# Editing an antibody Fv against a tetratricopeptide repeat protein

The target was a tetratricopeptide repeat protein from Hymenobacter siberiensis.

Target sequence, possibly a single domain: MYLAQKAWQLARQLNFDKGRGRAQGVIGMVLRERGELPKAYANQQIALQLSCQSHNPEGEASTLNGLGNISLDLRQYPEAIEHYRASEVLYRRL

Starting Fv, each chain numbered sequentially: VH: EVQLVQSGAEVKKPGESLKISCKASGYTFILSWIGWVRQMPGKGLEWMGIIFPLNSDTRYSPSFQGQVTISADKSISTAYLQWSSLKASDTAMYYCARGTSYPRGFGYWGQGTLVTVSS VL: DIQMTQSPSSLSASVGDRVTITCQASQDVYYYLNWYQQKPGKAPKLLIYDADYLHTGVPSRFSGSGSGTDFTLTISSLQPEDIATYYCQQYDINYPVTFGQGTKVEIK

Folding the sequences together gives this model.
């Protein structure tokens, strides 16, 4: 009984963190489309952290890809490559 | 090329204040995390904290919360580590380091700043 | 807090030897593990991130493996320039970042 309740509560918390991660990712995409690149980058960093907090590798890979895209827009090519490689690595694990 | 150049060695007495610096170049400063790592003489590495200069989002290790202040000056691409009152136990090498995507590791490091605090 | 325990604390090996260093976390850290190399008098250098991925410019003789609580750094053919102390580091964001105590590698 007690262990099942703890597991259920943890599962609900992880789903909430995944939802926050997706919302921050969408905000970052909108900001990027509007050309607000530093803000877009900051939002993707938050989304990455929320994905890591919930142990969500799919969300982590997606936000790393988003960081790569924004880095490319900023002409930060070494940074973009680093983010894309990290994203690719996580996708291969999936 | 990414470079992190730290301020020079310091010799201080207990109770004195100190602010050491880490000047960054070769990347967009406000869009990368800068962290600080302590290494006491003959000891291992200790994570102290990290800052995102764009918005000053600052995170401290619990062991260092309230013990030091991490800050950044965006206009000169410089991060700082400071003490209001040094202790002899603050004698250590201090490194700044850059991470492109927190919480991933630090790929670029400064040369270190040796701080010696003695009576 | 998550304790990281490295084994061995030190080792000596000959040039060309295969060297293995282990790192054990006190709880599951998934793949959130990095390896650093620190040569005497120098700043640390990131070797491996996310348990098994080489950082840019790191020689291919270095490799990482493991997940969860047990991790391994391997040097397939030890070179003289590999004299250093090696640190594992967990970075599960839900816990304070912690390093292992280090493994000193020397040449016989």
């Amino acid at each position: 009984m007690y262990l099942a309740q703890k597991a259920w509560q943890l599962a609900r918390q992880l789903n909430f963190d995944k939802g926050r991660g997706r919302a921050q990712g969408v905000i970052g995409m909108v900001l990027r489309e509007r050309g607000e690149l530093p803000k877009a980058y900051a939002n993707q960093q938050i989304a990455l952290q929320l994905s890591c907090q919930s142990h969500n590798p799919e969300g982590e890979a997606s936000t790393l890809n988003g960081l790569g895209n924004i880095s490319l827009d900023l002409r930060q090519y070494p940074e973009a490559i680093e983010h894309y490689r990290a994203s690719e690595v996580l996708y291969r694990r999936l | 090329e990414v470079q992190l150049v730290q301020s020079g060695a310091e010799v201080k007495k207990p109770g004195e204040s100190l602010k050491i610096s880490c000047k960054a170049s070769g990347y967009t400063f406000i869009l990368s995390w800068i962290g600080w790592v302590r290494q006491m003489p003959g000891k291992g590495l200790e994570w102290m904290g990290i800052i995102f200069p764009l918005n000053s989002d600052t995170r401290y290790s619990p062991s260092f919360q309230g013990q030091v202040t991490i800050s950044a000056d965006k206009s000169i691409s410089t991060a700082y580590l400071q003490w209001s009152s040094l202790k002899a136990s603050d004698t250590a090498m201090y490194y700044c380091a850059r991470g492109t995507s927190y919480p991933r590791g630090f790929g670029y490091w400064g040369q270190g700043t040796l701080v010696t605090v003695s009576s | 807090d998550i304790q990281m325990t490295q084994s061995p604390s030190s080792l000596s090996a000959s040039v060309g030897d295969r060297v293995t260093i282990t790192c054990q976390a006190s709880q599951d850290v998934y793949y959130y593990l990095n390896w650093y190399q620190q040569k005497p008098g120098k700043a640390p250098k990131l070797l491996i991130y996310d348990a098994d991925y080489l950082h840019t410019g790191v020689p291919s003789r270095f490799s990482g493996s493991g997940s969860g609580t047990d991790f391994t750094l391997t040097i397939s053919s030890l070179q003289p320039e590999d004299i250093a102390t090696y640190y594992c580091q967990q970075y599960d964001i839900n816990y304070p970042v912690t390093f292992g105590q280090g493994t000193k590698v020397e040449i016989k």

Nothing was tested at the bench; all structures and effects on binding were model predictions.

## 1. VH L31I + Y102N

With VH L31I + Y102N in place, predicted engagement of the target was worse than for the starting design, which remained the running best. VH Ile31 in CDR-H1 kept leucine's packing on target Pro38 and Tyr41. In CDR-H3, Asn102 lost tyrosine's packing on target Gln49 and only grazed Leu48 and Cys52, making the missing ring the likelier cause.

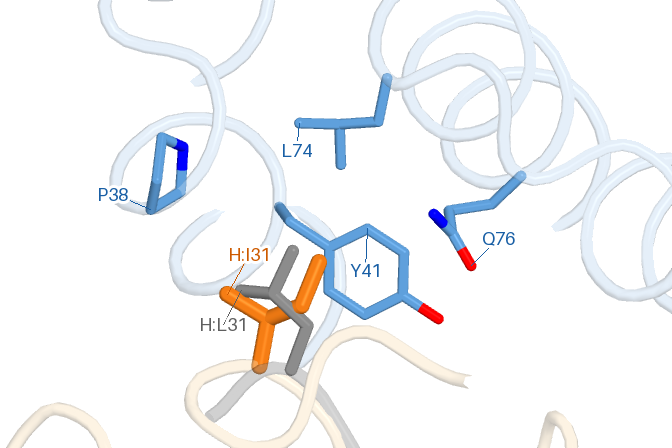
VH L31I beside target Pro38 and Tyr41, with the old side chain gray, the new one orange and target residues blue. Only one of the repeated predictions is pictured each time, with dashes for its possible hydrogen bonds; some don't hold up in repeat predictions, and the text doesn't count them.

## 2. VH P103M + VL Y32L

The VH P103M + VL Y32L variant was predicted to be far less able to bind. VH Pro103 and VL Tyr32 had both rested on target Cys52, and the tyrosine had also packed on His55 and hydrogen-bonded to Glu60, which leucine cannot do. The variant could not be placed reliably, so its contacts were unknown.

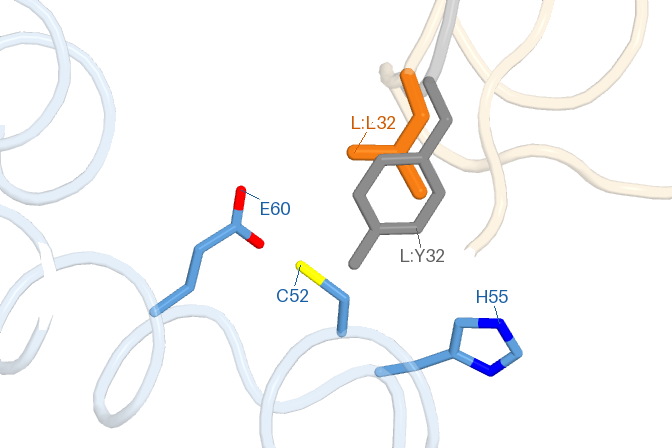
VL Y32L near target Cys52, His55 and Glu60, with the variant laid onto the earlier pose.

## 3. VH S101F

Per the model, VH S101F probably impaired recognition of the target. This CDR-H3 serine had lain lightly against target Gln45, Leu48, Leu64, Leu67 and His83. Phenylalanine packed on Ala86 instead, suggesting that the ring did not fit the serine's niche.

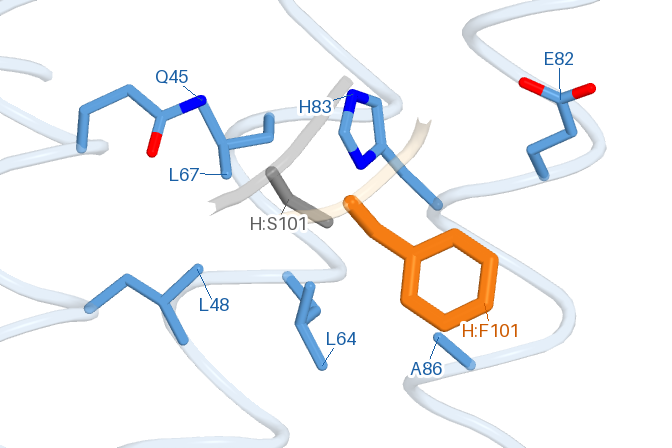
VH S101F among target Gln45, Leu64, His83 and Ala86.

## 4. VH T28N + VL Y30F

With VH T28N + VL Y30F, predicted engagement roughly matched the running best, which was retained. VH Asn28 traded threonine's hydrogen bond to target Gln76 for packing there and a backbone hydrogen bond to Glu79. VL Phe30 kept the contact with target His55 and added Pro57, while VH Leu31 lost Pro38. Gains and losses may have cancelled.

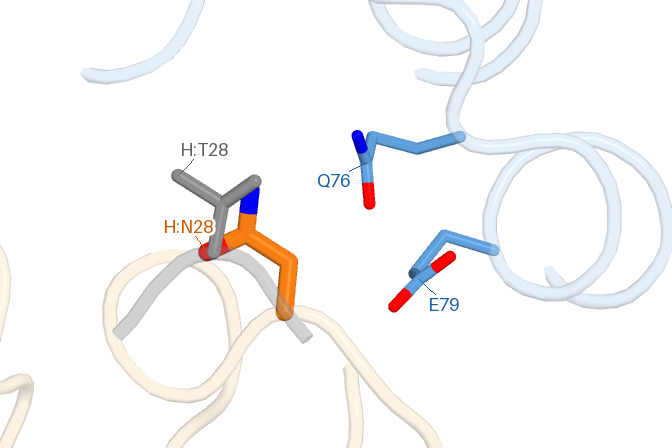
VH T28N beside target Gln76 and Glu79.

## 5. VL Y31T + Y32N

VL Y31T + Y32N was expected to leave the Fv less able to bind. Both CDR-L1 tyrosines had hydrogen-bonded to target Glu60 while covering nearby surface. VL Thr31 bonded to target Arg93 instead, and VL Asn32 merely brushed His55. New contacts elsewhere, including a salt bridge from VL Asp50 to target Arg93, apparently did not compensate.

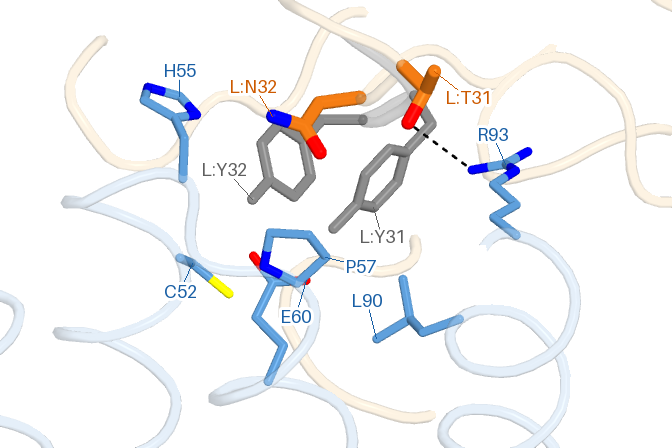
VL Y31T + Y32N near target His55, Glu60 and Arg93.

## 6. VH S101G + VL H55D

The model suggested that VH S101G + VL H55D impaired recognition. Of the serine's light contacts, VH Gly101 retained only target Gln45. In CDR-L2, VL His55 had skimmed target Glu82, whereas aspartate made no lasting contact. A vacated niche or an acid near Glu82 could each have been responsible.

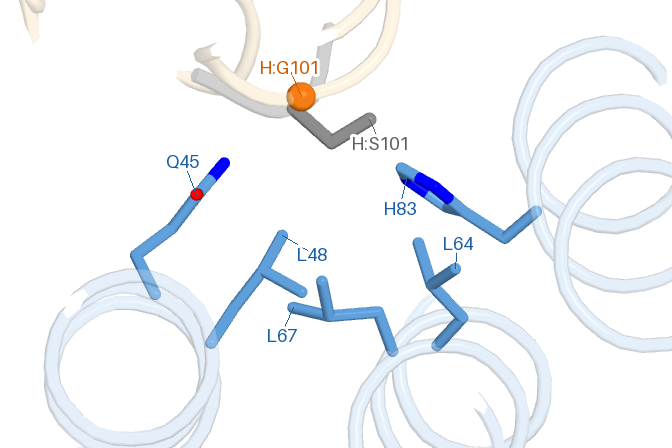
VH S101G near target Gln45, Leu64 and His83.

## 7. VL D50W + I93H

With VL D50W + I93H, the target was predicted to be engaged better, and this variant became the running best. VL Asp50 in CDR-L2 had sat near the like charge of target Glu60. Tryptophan removed that pairing, kept the backbone hydrogen bond to Arg93 and packed on Leu90 and Arg93. VL His93 in CDR-L3 covered target Gln49, Cys52 and Gln53 as isoleucine had. The contacts pointed to the tryptophan, although neither edit was tested alone.

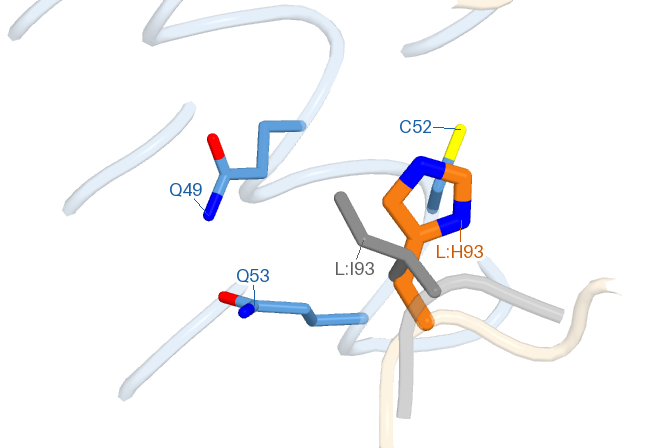
VL I93H against target Gln49, Cys52 and Gln53.

## 8. VH P103Y

The VH P103Y variant was computed to bind less well than the running best. Proline had by now only grazed target Gln45 and Leu48, while tyrosine packed on Gln49. The added contact did not explain the loss; proline may have helped to shape CDR-H3.

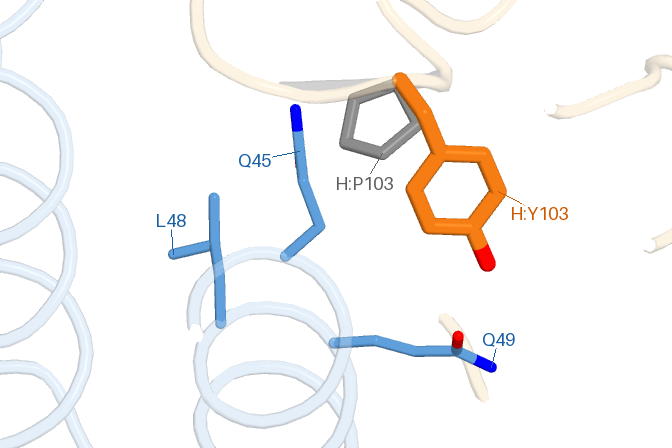
VH P103Y near target Gln45, Leu48 and Gln49.

## 9. VH S101Y + VL Y32S

Per the model, VH S101Y + VL Y32S probably impaired recognition severely. In the running best, VH Ser101 hydrogen-bonded to target His83, and VL Tyr32 to Glu60 and the Cys52 backbone. No dependable pose emerged for the variant. Crowding at one site and a lost ring at the other were both plausible causes.

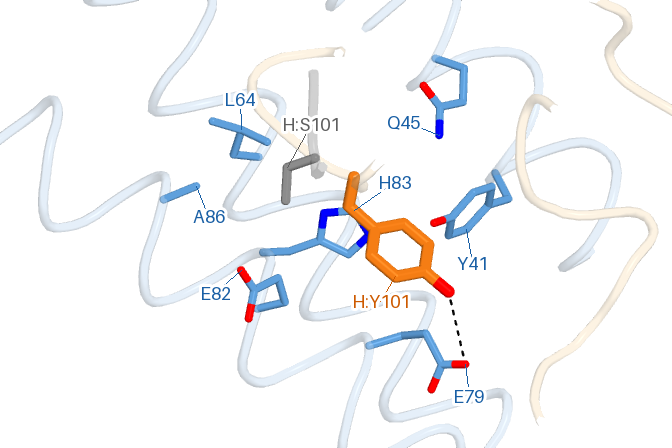
VH S101Y among target Gln45, Leu64, Glu82 and His83.

## 10. VL Y30E + Y32R

With VL Y30E + Y32R, modelled engagement was worse than for the running best. Neither residue at VL position 30 held a steady contact. VL Arg32 formed a salt bridge with target Glu60 but gave up tyrosine's packing on Cys52 and His55, and VL Asp92 lost its hydrogen bond to target His55. Charge pairing seemed a poor substitute for the ring.

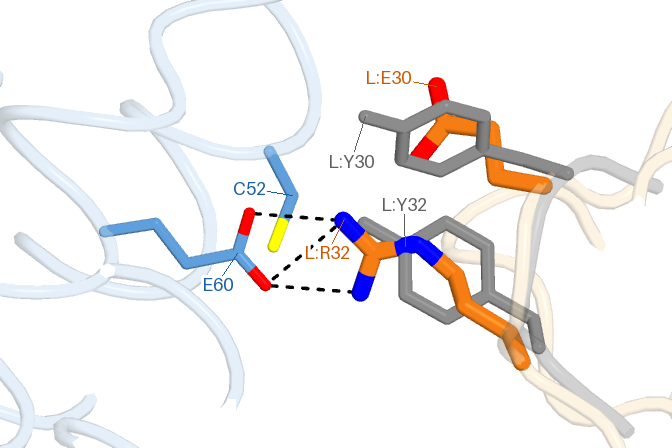
VL Y30E + Y32R with target Cys52 and Glu60, the old binder laid onto the new pose.

## 11. VH T28H + L31Y

VH T28H + L31Y was predicted to leave the Fv better able to bind, and both CDR-H1 edits were carried forward. VH His28 gave up threonine's hydrogen bond to target Gln76 but still packed there, and engaged Glu79 through packing and through side-chain and backbone hydrogen bonds. VH Tyr31 kept leucine's contacts with target Tyr41 and reached on to Leu74 and Gln76. Either larger side chain could have contributed.

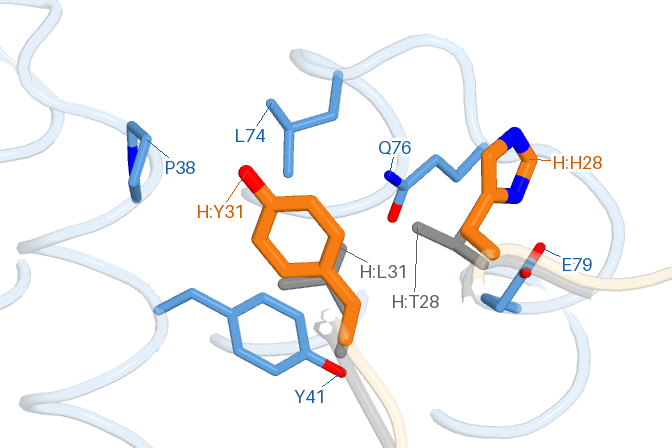
VH T28H + L31Y beside target Tyr41, Leu74, Gln76 and Glu79.

## 12. VH F52L

According to the model, VH F52L probably enhanced recognition, and it joined the running best. The CDR-H2 phenylalanine had packed on target Tyr41 and Gln45; leucine scarcely reached Gln45. However, VH Trp33 now packed on Gln45 and VH Leu54 on Tyr41, so the smaller residue may have let its neighbours settle closer.

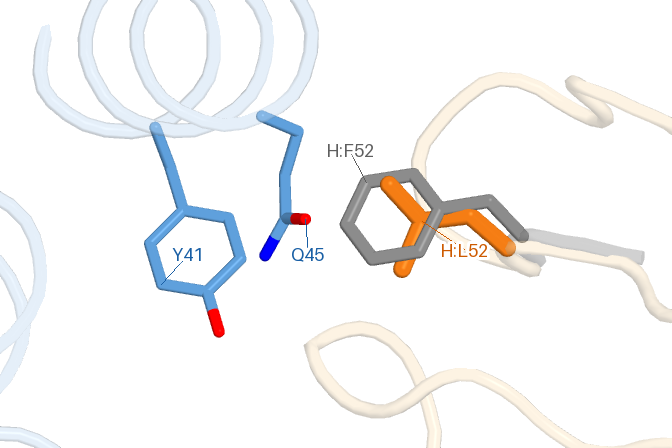
VH F52L beside target Tyr41 and Gln45.

## 13. VL D52W

With VL D52W, the target was predicted to be engaged about as well as by the running best, and the edit was not kept. A CDR-L2 salt bridge to target Arg93 gave way to packing on Val89 and Arg93, while VL Trp50 lost Arg93 and gained Ala86. The exchange appeared roughly even.

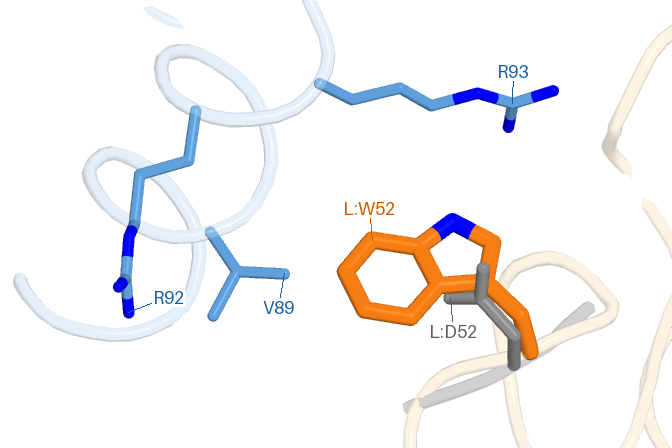
VL D52W near target Val89, Arg92 and Arg93.

## 14. VH Y31F + L54A

The VH Y31F + L54A variant was expected to bind far less well. VH Phe31 kept target Tyr41 and Leu74 but exchanged Gln76 for Pro38. VH Ala54 lost leucine's packing on target Pro38 and Tyr41, and VH His28 lost its hold on Glu79. The missing hydroxyl and the shortened side chain could not be assessed separately.

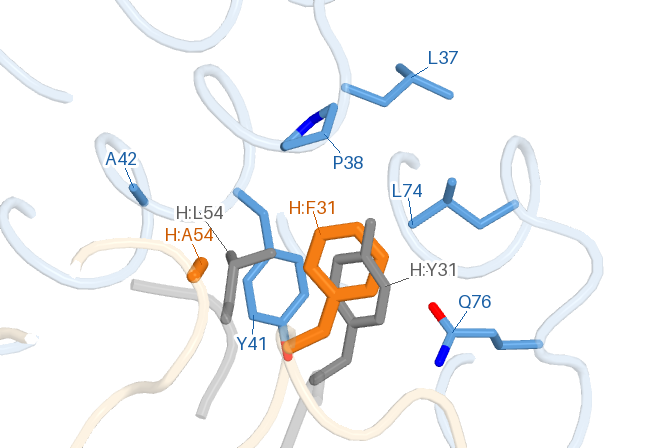
VH Y31F + L54A near target Pro38, Tyr41, Leu74 and Gln76.

## 15. VH T100I + VL Y31G

Per the model, VH T100I + VL Y31G probably left recognition intact, and the running best stood. VH position 100 only skimmed target Glu82 with either residue. VL Tyr31 had by now just brushed target Arg93, and glycine made no steady contact. Both positions seemed to have become peripheral.

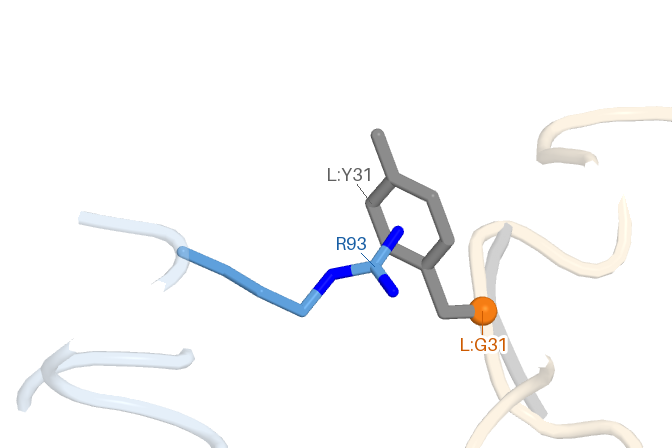
VL Y31G near target Arg93.

## 16. VH Y27K + W33N

With VH Y27K + W33N, predicted engagement was far worse than for the running best. VH Trp33 had both packed on and hydrogen-bonded to target Gln45, which the shorter asparagine hardly reached. VH Lys27 lost tyrosine's faint contact with target Glu79 and formed no salt bridge. VH His28 also left Glu79, hinting that CDR-H1 had shifted.

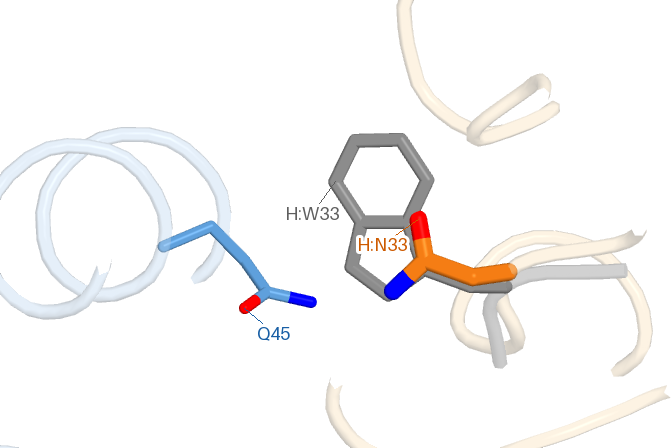
VH W33N beside target Gln45.

## 17. VH Y27E + S101D

VH Y27E + S101D was predicted to leave the Fv far less able to bind. VH Glu27 grazed target Gln76 rather than Glu79. VH Asp101 kept the hydrogen bond to target His83 and packed on Leu64 and His83, but VH Tyr102 lost Cys52 and Glu60, and VH His28 lost its backbone bond to Glu79. Partly burying a charge, or adding acids near the target's glutamates, may have been costly.

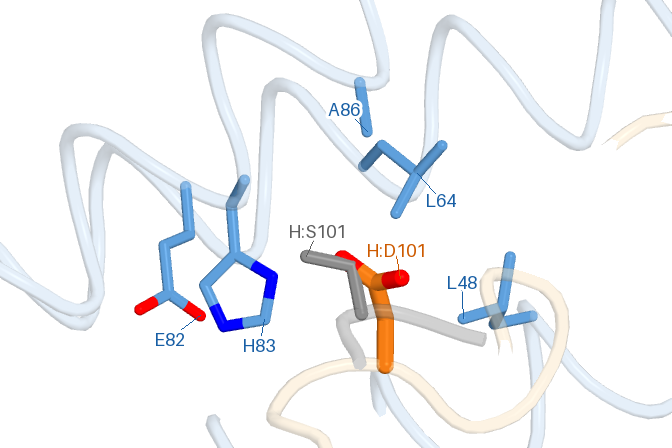
VH S101D among target Leu64, Glu82 and His83.

## What the predictions favored

The best design was variant 12, carrying VH T28H + L31Y + F52L and VL D50W + I93H. It was predicted to bind far better than the starting Fv, with a confidently modelled interface.

Final sequence: VH: EVQLVQSGAEVKKPGESLKISCKASGYHFIYSWIGWVRQMPGKGLEWMGIILPLNSDTRYSPSFQGQVTISADKSISTAYLQWSSLKASDTAMYYCARGTSYPRGFGYWGQGTLVTVSS VL: DIQMTQSPSSLSASVGDRVTITCQASQDVYYYLNWYQQKPGKAPKLLIYWADYLHTGVPSRFSGSGSGTDFTLTISSLQPEDIATYYCQQYDHNYPVTFGQGTKVEIK

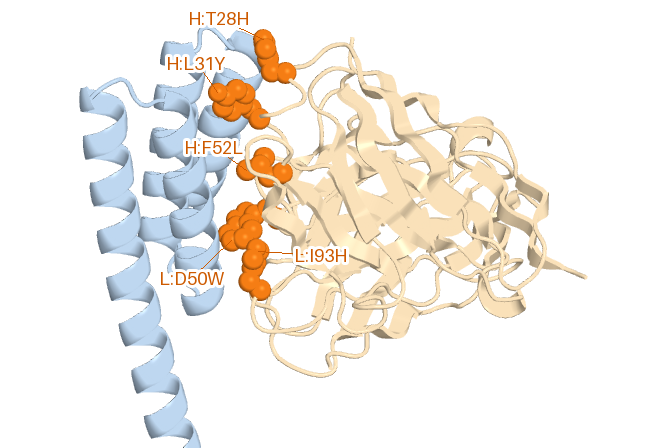
The final complex, with the target pale blue, the binder pale orange and side chains that differ from the start as orange spheres.

The predictions favored rings that both packed and hydrogen-bonded, although most evidence came from paired edits. On VH, these were His28 at target Glu79, Tyr31 across Tyr41, Leu74 and Gln76, Trp33 at Gln45, and Tyr102 at Cys52, Leu64 and Glu60. On VL, they were Tyr32 at target Cys52, His55 and Glu60, and Trp50 along Val89, Leu90 and Arg93.

Elsewhere, modest size was preferred: leucine at VH 52, a small polar serine at VH 101 facing target His83, and proline at VH 103. VH Leu54 supplied nonpolar packing on target Pro38 and Tyr41, while VH 100 and VL 31 ultimately tolerated change. The predictions argued against bulky rings at VH 101 or 103 and, less directly, against an acid near target Glu60, charges at VH 27 or 101, shortening VH Trp33 or Leu54, and replacing VL Tyr32.